Engineer: What surface of the target does the binder cover?

Analyst: A patch of loops, strands and a little helix on a DUF6705 family protein from Flavobacterium, mixing aromatic, polar and charged side chains. All structures here are computed, not measured, and each change's effect is inferred from how a prediction rates the interface.

Engineer: The target sequence is: MKKIIILFILLGFACKAQTPIYPIRENRPSSKAVDNSYSKDTFNDFDMFTGTWVHTDGNKEFKITFQKKLMFYNDVTKMYEDKLVGEYIYKVNGTEEVNTISNLNCADPYNNNITSERVMLDNNSYPLCPSCDDLNDFRIRFYFTQPGREYIFASLAAKHYQVNNIEYLDVFIWTRTSMTTDPNDPKYLSVPVFTYLTFVKE

The starting nanobody, our initial reference, is: QVQLVESGGGLVQPRGSLRLSCAASGFTFFLAYLSWYRQAPGKEREMVSTISMFEKFINYSDSVKGRFTISRDNAKNTVYLHMNSLKPEDTAVYYCNALTRDYNPWGQGTQVTVSS

Predicted complex (target, then binder):
């Protein structure tokens, strides 16, 4: 009898201590936020994006490293979140135009230069995806920043796929507007924008 | 309902101070770029100050640098403009603007008048 009572007490604690879990695929609006809930990658969608990915185009090399940051507590929304974050290197003629890799392990995923925002479950939103169709259109949308150019509001979308067991990302980076009025501020990101880039897993 | 509401405008003497507030609702505030603009009679609307999400970028127009300070309180969904050393040329309607992935709303504005 004591072991059964202890088990019910422990089960009661687990049930009462358990926070609501919402899959990230639901794309829940912030208006439905629940304190201490967990926005979780329940399908392990982030796993296929992790690692280091390389795009080469003549004398240009673009590397992105993606990493998971699980169960981050966001003290603004009062929620736990799974995030996919990234940092990058862009080289032209062997010279690093930008390198953000040292920031990969920062504690707050919103301080990473690539930070997951939401999933894209169709091909009805910008940017349209040429390699997508109604059955295979899963993508992740990210905030994208370049240090020293944070006045440029930028985004990244990525789609994972395999061909003959080789893993690829189709990546599209775009900008909406620039929030600077200083004529000495660079107007553009250093990386390619408004074009699809195919990355191969290292 | 996406909304921005400015407050804190009024009449002030030269070299005086004001704090403008802009309360936001209906979008994810901490992921927004927040800006103050102003428009004087007969002039085009001009940017005054911008603060990015995570405060990684803060900008001021040359006419207000060193006198105005933008700040945000993500817990209260509010952006502020602290205006010091006010001049008659600061007289304008001040507008709050937000930029997110989905929305780019404007407030209705608050009048600031600096007497000469």
């Amino acid at each position: 009898m004591k072991k059964i009572i202890i088990l019910f007490i422990l089960l009661g604690f687990a049930c009462k201590a358990q926070t609501p879990i919402y899959p990230i695929r639901e794309n829940r609006p912030s208006s439905k936020a629940v304190d201490n809930s967990y926005s979780k990658d329940t399908f392990n969608d982030f796993d296929m994006f992790t690692g280091t990915w390389v795009h080469t185009d003549g004398n240009k090399e673009f590397k992105i490293t993606f990493q998971k940051k699980l169960m981050f507590y966001n003290d603004v929304t009062k929620m736990y979140e799974d995030k996919l974050v990234g940092e990058y290197i862009y080289k032209v003629n062997g010279t690093e135009e930008v390198n953000t890799i040292s920031n990969l392990n920062c504690a707050d995923p919103y301080n990473n230069n690539i930070t997951s925002e939401r999933v894209m479950l169709d091909n009805n939103s910008y940017p349209l995806c040429p390699s997508c169709d109604d059955l295979n259109d899963f993508r992740i949308r990210f905030y994208f920043t370049q240090p020293g150019r944070e006045y440029i509001f930028a985004s990244l979308a990525a789609k994972h796929y395999q061909v003959n067991n080789i893993e690829y990302l189709d990546v599209f980076i775009w900008t909406r507007t620039s929030m600077t009025t200083d004529p000495n501020d660079p107007k553009y990101l250093s990386v390619p924008v408004f074009t699809y880039l195919t990355f191969v897993k290292e | 309902q996406v909304q921005l509401v400015e407050s804190g405008g009024g009449l002030v003497q030269p070299r005086g101070s004001l704090r403008l507030s802009c309360a936001a609702s209906g979008f994810t505030f901490f992921l927004a770029y927040l800006s103050w603009y102003r428009q004087a009679p007969g002039k085009e609307r001009e940017m005054v100050s911008t603060i990015s999400m995570f405060e990684k970028f803060i900008n001021y127009s040359d006419s207000v640098k060193g006198r105005f300070t933008i700040s945000r309180d993500n817990a209260k969904n509010t952006v502020y403009l602290h205006m010091n050393s006010l001049k008659p040329e600061d007289t304008a309607v001040y507008y709050c603007n937000a930029l997110t992935r989905d929305y780019n709303p404007w407030g209705q504005g608050t009048q600031v008048t600096v007497s000469s």

Numbering is sequential along each chain, with no antibody scheme. What does the binder change p.Phe30His/p.Tyr33Thr/p.Arg101Lys/p.Asp102Gln do?

Analyst: It is predicted to be very harmful, leaving no reliable pose. In the reference, Phe30 and Tyr33 in CDR1 rest against the target's Tyr110 and Phe153 respectively, among others. In CDR3, Arg101 forms a salt bridge with target Glu117, while Asp102 only grazes the surface. Lost aromatic packing may matter, but the changes cannot be separated.

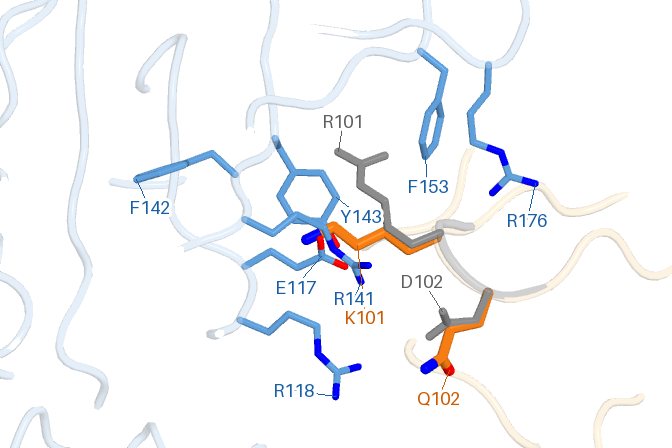
Binder p.Arg101Lys/p.Asp102Gln overlaid on the reference pose near target Glu117 and Arg141, with old side chains gray, new ones orange and target residues blue. Here and below, any dashes link polar atoms that lie close in one sampled model; the text counts only contacts that most of the models share.

Engineer: What about p.Thr50Pro/p.Leu99Ile?

Analyst: Predicted affinity is essentially unchanged, so the reference stays. Pro50 in CDR2 keeps threonine's contact with target Met179 and adds Thr181. Ile99 in CDR3 keeps target Phe153 and adds Thr177 and Met179. Binder Phe57 loses Met179, however, so packing may simply be redistributed.

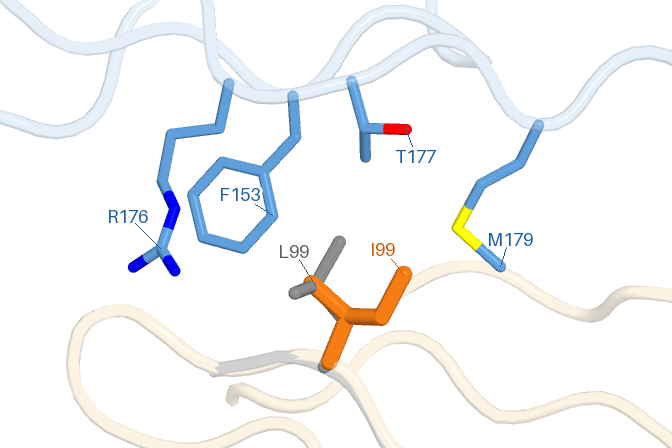
Binder p.Leu99Ile beside target Phe153, Thr177 and Met179.

Engineer: And p.Leu31Val/p.Thr100Glu?

Analyst: This candidate is superior by the score and becomes the reference. The contacts don't readily explain why. Val31 in CDR1 meets target Tyr110 and Tyr143, as leucine does. Glu100 in CDR3 retains the backbone hydrogen bond to target Arg176 but brings a like charge near Glu117. Neither change can be credited alone.

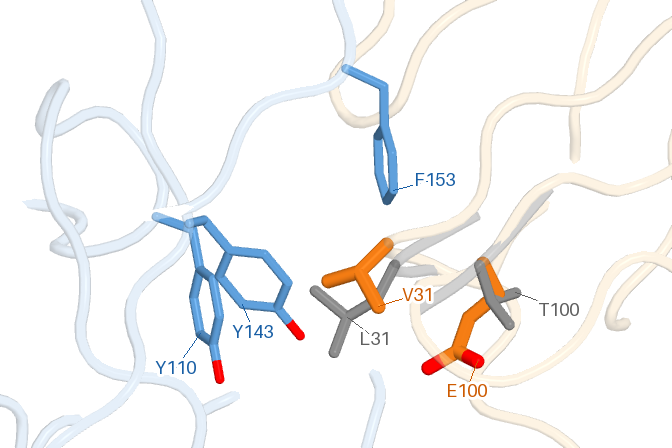
Binder p.Leu31Val/p.Thr100Glu with target Tyr110, Tyr143 and Phe153.

Engineer: How does p.Asp102Tyr fare?

Analyst: It is predicted to bind more weakly and is set aside. In the current reference, binder Asp102 forms salt bridges with target Arg118 and Arg141. Tyrosine hydrogen-bonds to both, but lacks the negative charge that probably suits this basic pair.

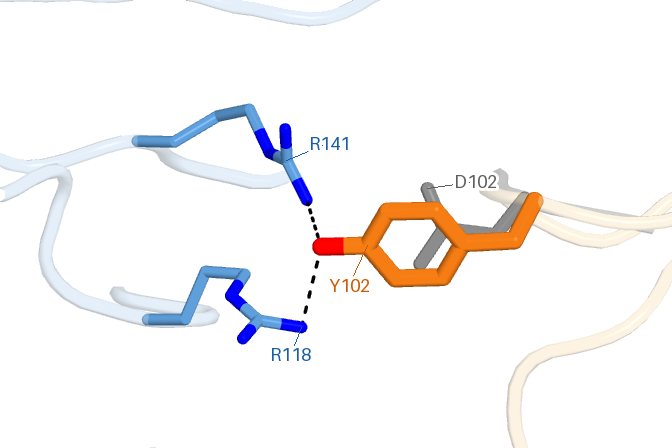
Binder p.Asp102Tyr facing target Arg118 and Arg141.

Engineer: What happens with p.Thr28Pro/p.Phe30Ser?

Analyst: Predicted affinity falls sharply, and the binder cannot be placed with confidence. In the reference's CDR1, Thr28 hydrogen-bonds to the target's Ser30, and Phe30 covers target Val76, Thr77 and Tyr110. Proline has no hydroxyl and serine no ring, so either loss could be responsible.

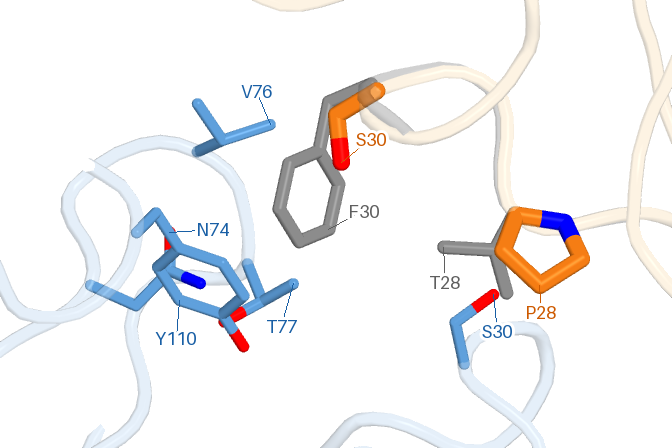
Binder p.Thr28Pro/p.Phe30Ser overlaid on the reference pose near target Ser30, Val76 and Tyr110.

Engineer: Is p.Phe57Ile tolerated?

Analyst: It is expected to reduce affinity, so phenylalanine stays. That CDR2 ring spans target Glu150, Tyr151, Met179 and Thr180. Isoleucine reaches only Glu150 and Tyr151, and binder Asn59 loses its hydrogen bond to target Thr181. A smaller hydrophobic side chain apparently cannot bridge the two target loops.

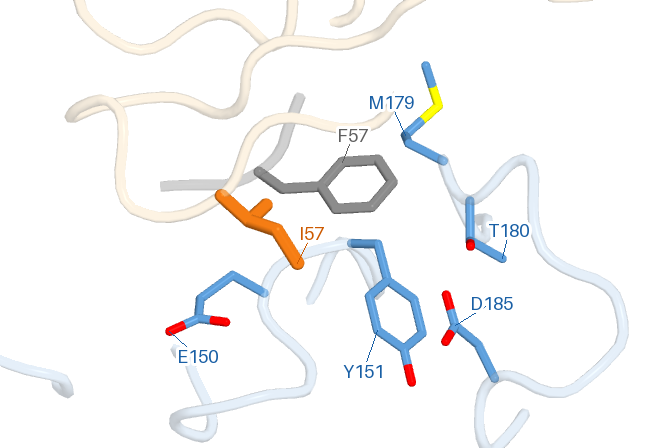
Binder p.Phe57Ile among target Glu150, Tyr151, Met179 and Thr180.

Engineer: Take p.Asn59Ser/p.Leu99Tyr/p.Arg101Ile/p.Asp102Phe.

Analyst: The combination is predicted to be harmless, with no gain to carry forward. Ser59 in CDR2 still hydrogen-bonds to target Thr181, and Tyr99 extends from target Phe153 to Arg176 and Thr177. Ile101 and Phe102 trade salt bridges for packing, while the positive charge at 101 near target Arg141 disappears. Gains and losses may cancel.

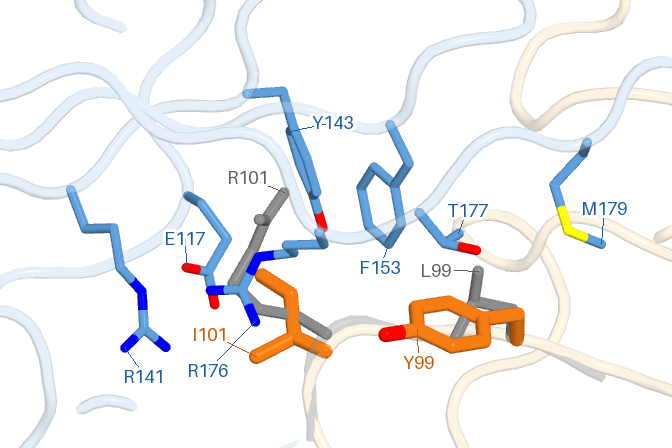
Binder p.Leu99Tyr/p.Arg101Ile near target Glu117, Phe153 and Arg176.

Engineer: What comes of p.Phe30Ser/p.Val31Leu/p.Lys56Thr/p.Glu100Leu?

Analyst: That candidate is far inferior by the score and has no trustworthy pose. It strips the ring from binder position 30, restores the starting leucine at 31, shortens the CDR2 lysine lying against target Glu150 and removes the charge at 100. Every candidate so far without a ring like phenylalanine's at 30 loses its pose, which is suggestive, though each carries other changes.

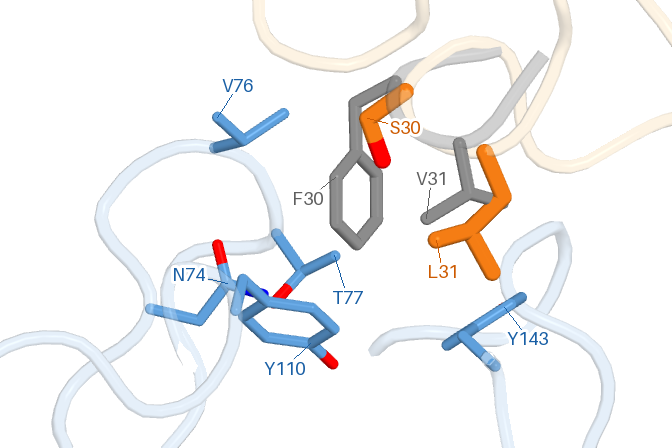
Binder p.Phe30Ser/p.Val31Leu overlaid on the reference pose near target Val76, Tyr110 and Tyr143.

Engineer: And p.Val31Tyr/p.Phe57Tyr/p.Leu99Tyr/p.Arg101Gln?

Analyst: A steep drop in affinity is predicted, with no dependable pose to inspect. Binder Tyr99 appears earlier without overall harm, which points tentatively elsewhere. Tyr31 might crowd target Tyr110 and Tyr143, or Tyr57's hydroxyl might fit poorly between the loops. Gln101 also cannot make arginine's salt bridge. The reference stands.

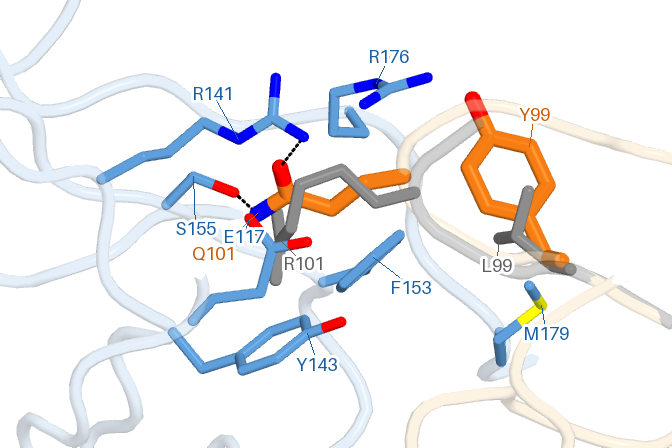
Binder p.Leu99Tyr/p.Arg101Gln near target Glu117, Phe153 and Arg176.

Engineer: What does p.Arg101Ser do alone?

Analyst: Predicted affinity rises, making this the reference. Binder Arg101 pairs with target Glu117 and lies against Tyr143, Phe153 and Ser155, but also sits close to positively charged Arg141. Serine gives up that packing, hydrogen-bonds to Glu117 and keeps the backbone bond to Arg176. Relief from repulsion or crowding may outweigh the lost salt bridge. The other changes at 101 come in combinations, so they cannot test this.

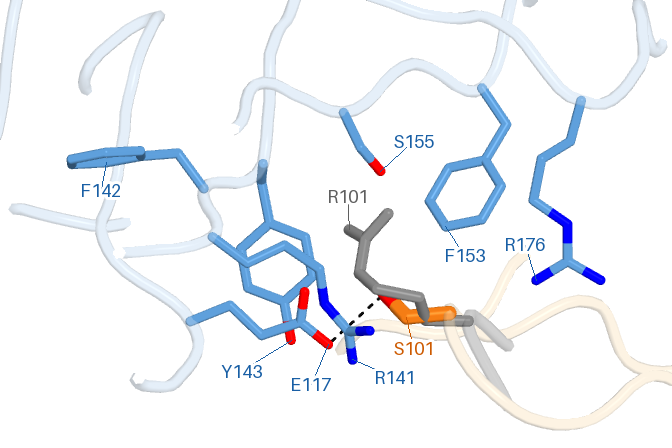
Binder p.Arg101Ser among target Glu117, Arg141, Tyr143 and Phe153.

Engineer: How about p.Tyr33Phe?

Analyst: It is about level by the score and is not adopted. Without the hydroxyl, the binder loses a hydrogen bond to the backbone of target Glu150, yet the ring still meets Tyr151, Phe153 and Met179. The ring seems to be the useful part.

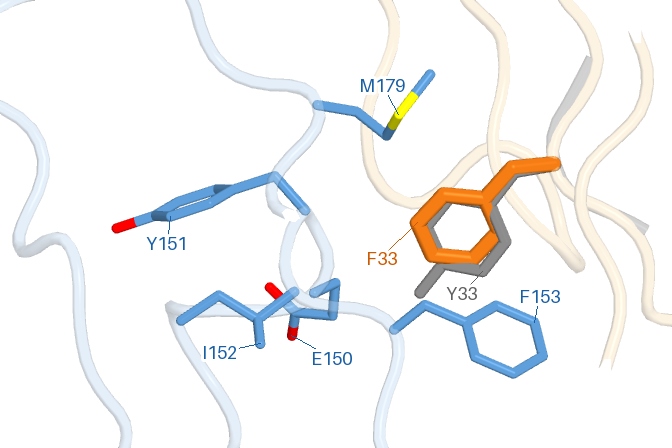
Binder p.Tyr33Phe beside target Glu150, Phe153 and Met179.

Engineer: And p.Lys56Arg?

Analyst: The swap is predicted to be harmless but no better, so lysine remains. Both long, positive side chains lie against target Glu150 without a salt bridge, and appear interchangeable here.

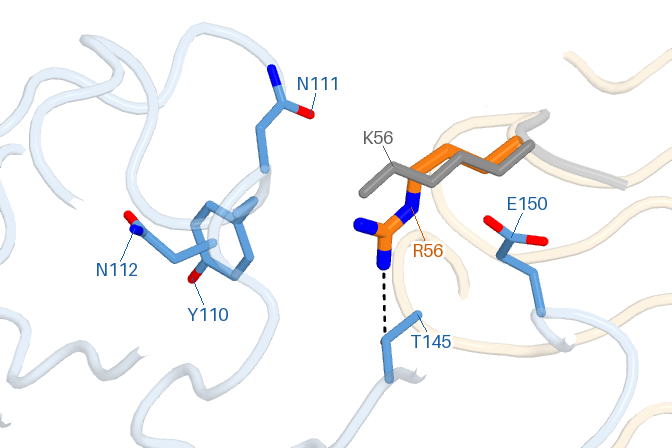
Binder p.Lys56Arg near target Tyr110, Thr145 and Glu150.

Engineer: What is the effect of p.Thr50Arg?

Analyst: This candidate is predicted to bind much more weakly and is dropped. Arg50 keeps the contact with target Met179 and adds a hydrogen bond to its backbone. But binder Met47, in the framework, loses Met179, and binder Glu100 loses its backbone bond to target Arg176. Where compact threonine and proline fit, a long, charged side chain may disturb the seating of this loop.

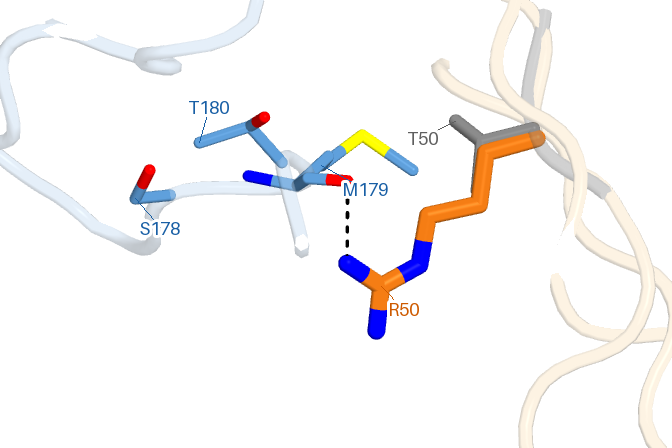
Binder p.Thr50Arg beside target Ser178, Met179 and Thr180.

Engineer: What about p.Phe57Asp?

Analyst: It is expected to reduce affinity greatly, and no convincing pose emerges. Aspartate removes the binder ring spanning target Tyr151 and Met179 and would put a negative charge near Glu150. Together with the isoleucine result, this suggests the site needs a broad, nonpolar face.

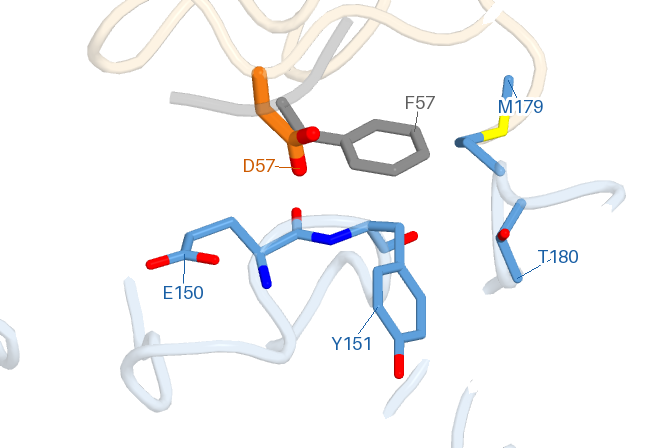
Binder p.Phe57Asp overlaid on the reference pose near target Glu150, Tyr151 and Met179.

Engineer: How does p.Phe30Tyr/p.Tyr33Phe/p.Thr50Ser/p.Lys56Arg compare?

Analyst: It is predicted to bind more tightly and becomes the reference. Binder Tyr30 preserves the ring's packing and adds hydrogen bonds to target Asn74 and Tyr110. Phe33 loses the bond to target Glu150 but gains contact with Ile152. Ser50 bonds to the backbone of target Met179 without arginine's bulk, and Arg56 now bonds to target Thr145 and the Tyr110 backbone. Phe33 and Arg56 are each neutral alone, so the benefit may come from Tyr30, Ser50 or the combination.

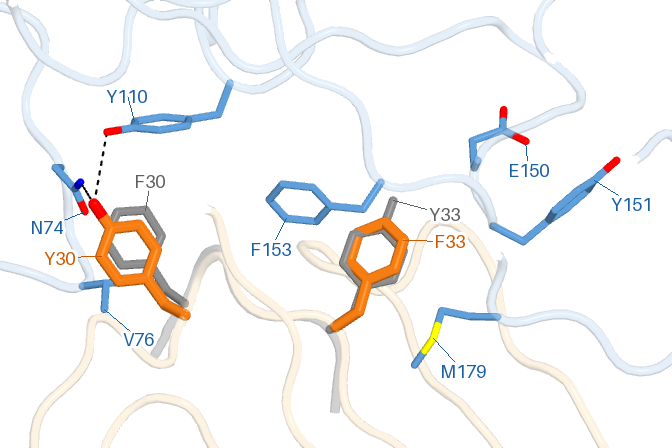
Binder p.Phe30Tyr/p.Tyr33Phe with target Asn74, Tyr110, Phe153 and Met179.

Engineer: Which design is best overall?

Analyst: That last candidate, which is far superior to the start by the score and has a confidently modelled interface. It carries p.Phe30Tyr/p.Leu31Val/p.Tyr33Phe/p.Thr50Ser/p.Lys56Arg/p.Thr100Glu/p.Arg101Ser.

Its sequence is: QVQLVESGGGLVQPRGSLRLSCAASGFTFYVAFLSWYRQAPGKEREMVSSISMFERFINYSDSVKGRFTISRDNAKNTVYLHMNSLKPEDTAVYYCNALESDYNPWGQGTQVTVSS

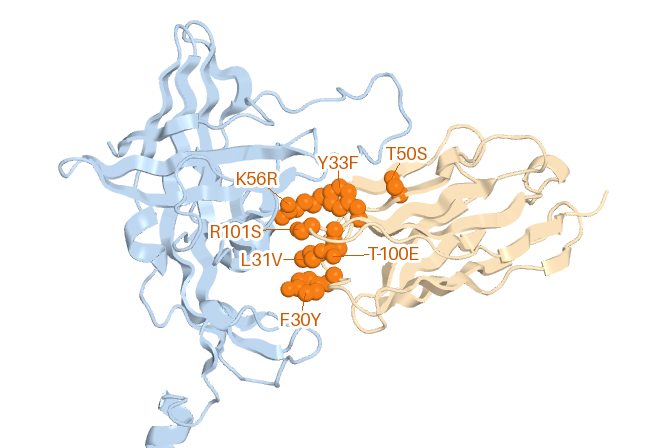
The final complex, with the target pale blue, the binder pale orange and side chains that differ from the start as orange spheres.

Engineer: So what does this target want from a binder?

Analyst: The predictions favor aromatic rings at binder position 30, against target Val76, Thr77 and Tyr110; at 33, against Phe153 and Met179; and at 57, between the Tyr151 and Thr180 loops. The evidence is most direct for Phe57. They favor a compact residue at 50 beside target Met179, serine over arginine at 101 near Glu117, and aspartate over tyrosine at 102 facing Arg141. Val31 and Glu100 are supported only as a pair, while 56 accepts lysine or arginine and 99 seems to accommodate several hydrophobic shapes.

They argue against arginine at 50, a smaller or acidic residue at 57 and, less certainly, giving up the large ring at 30. An added hydrogen bond is not enough for a predicted gain if the surrounding fit or charge pairing suffers.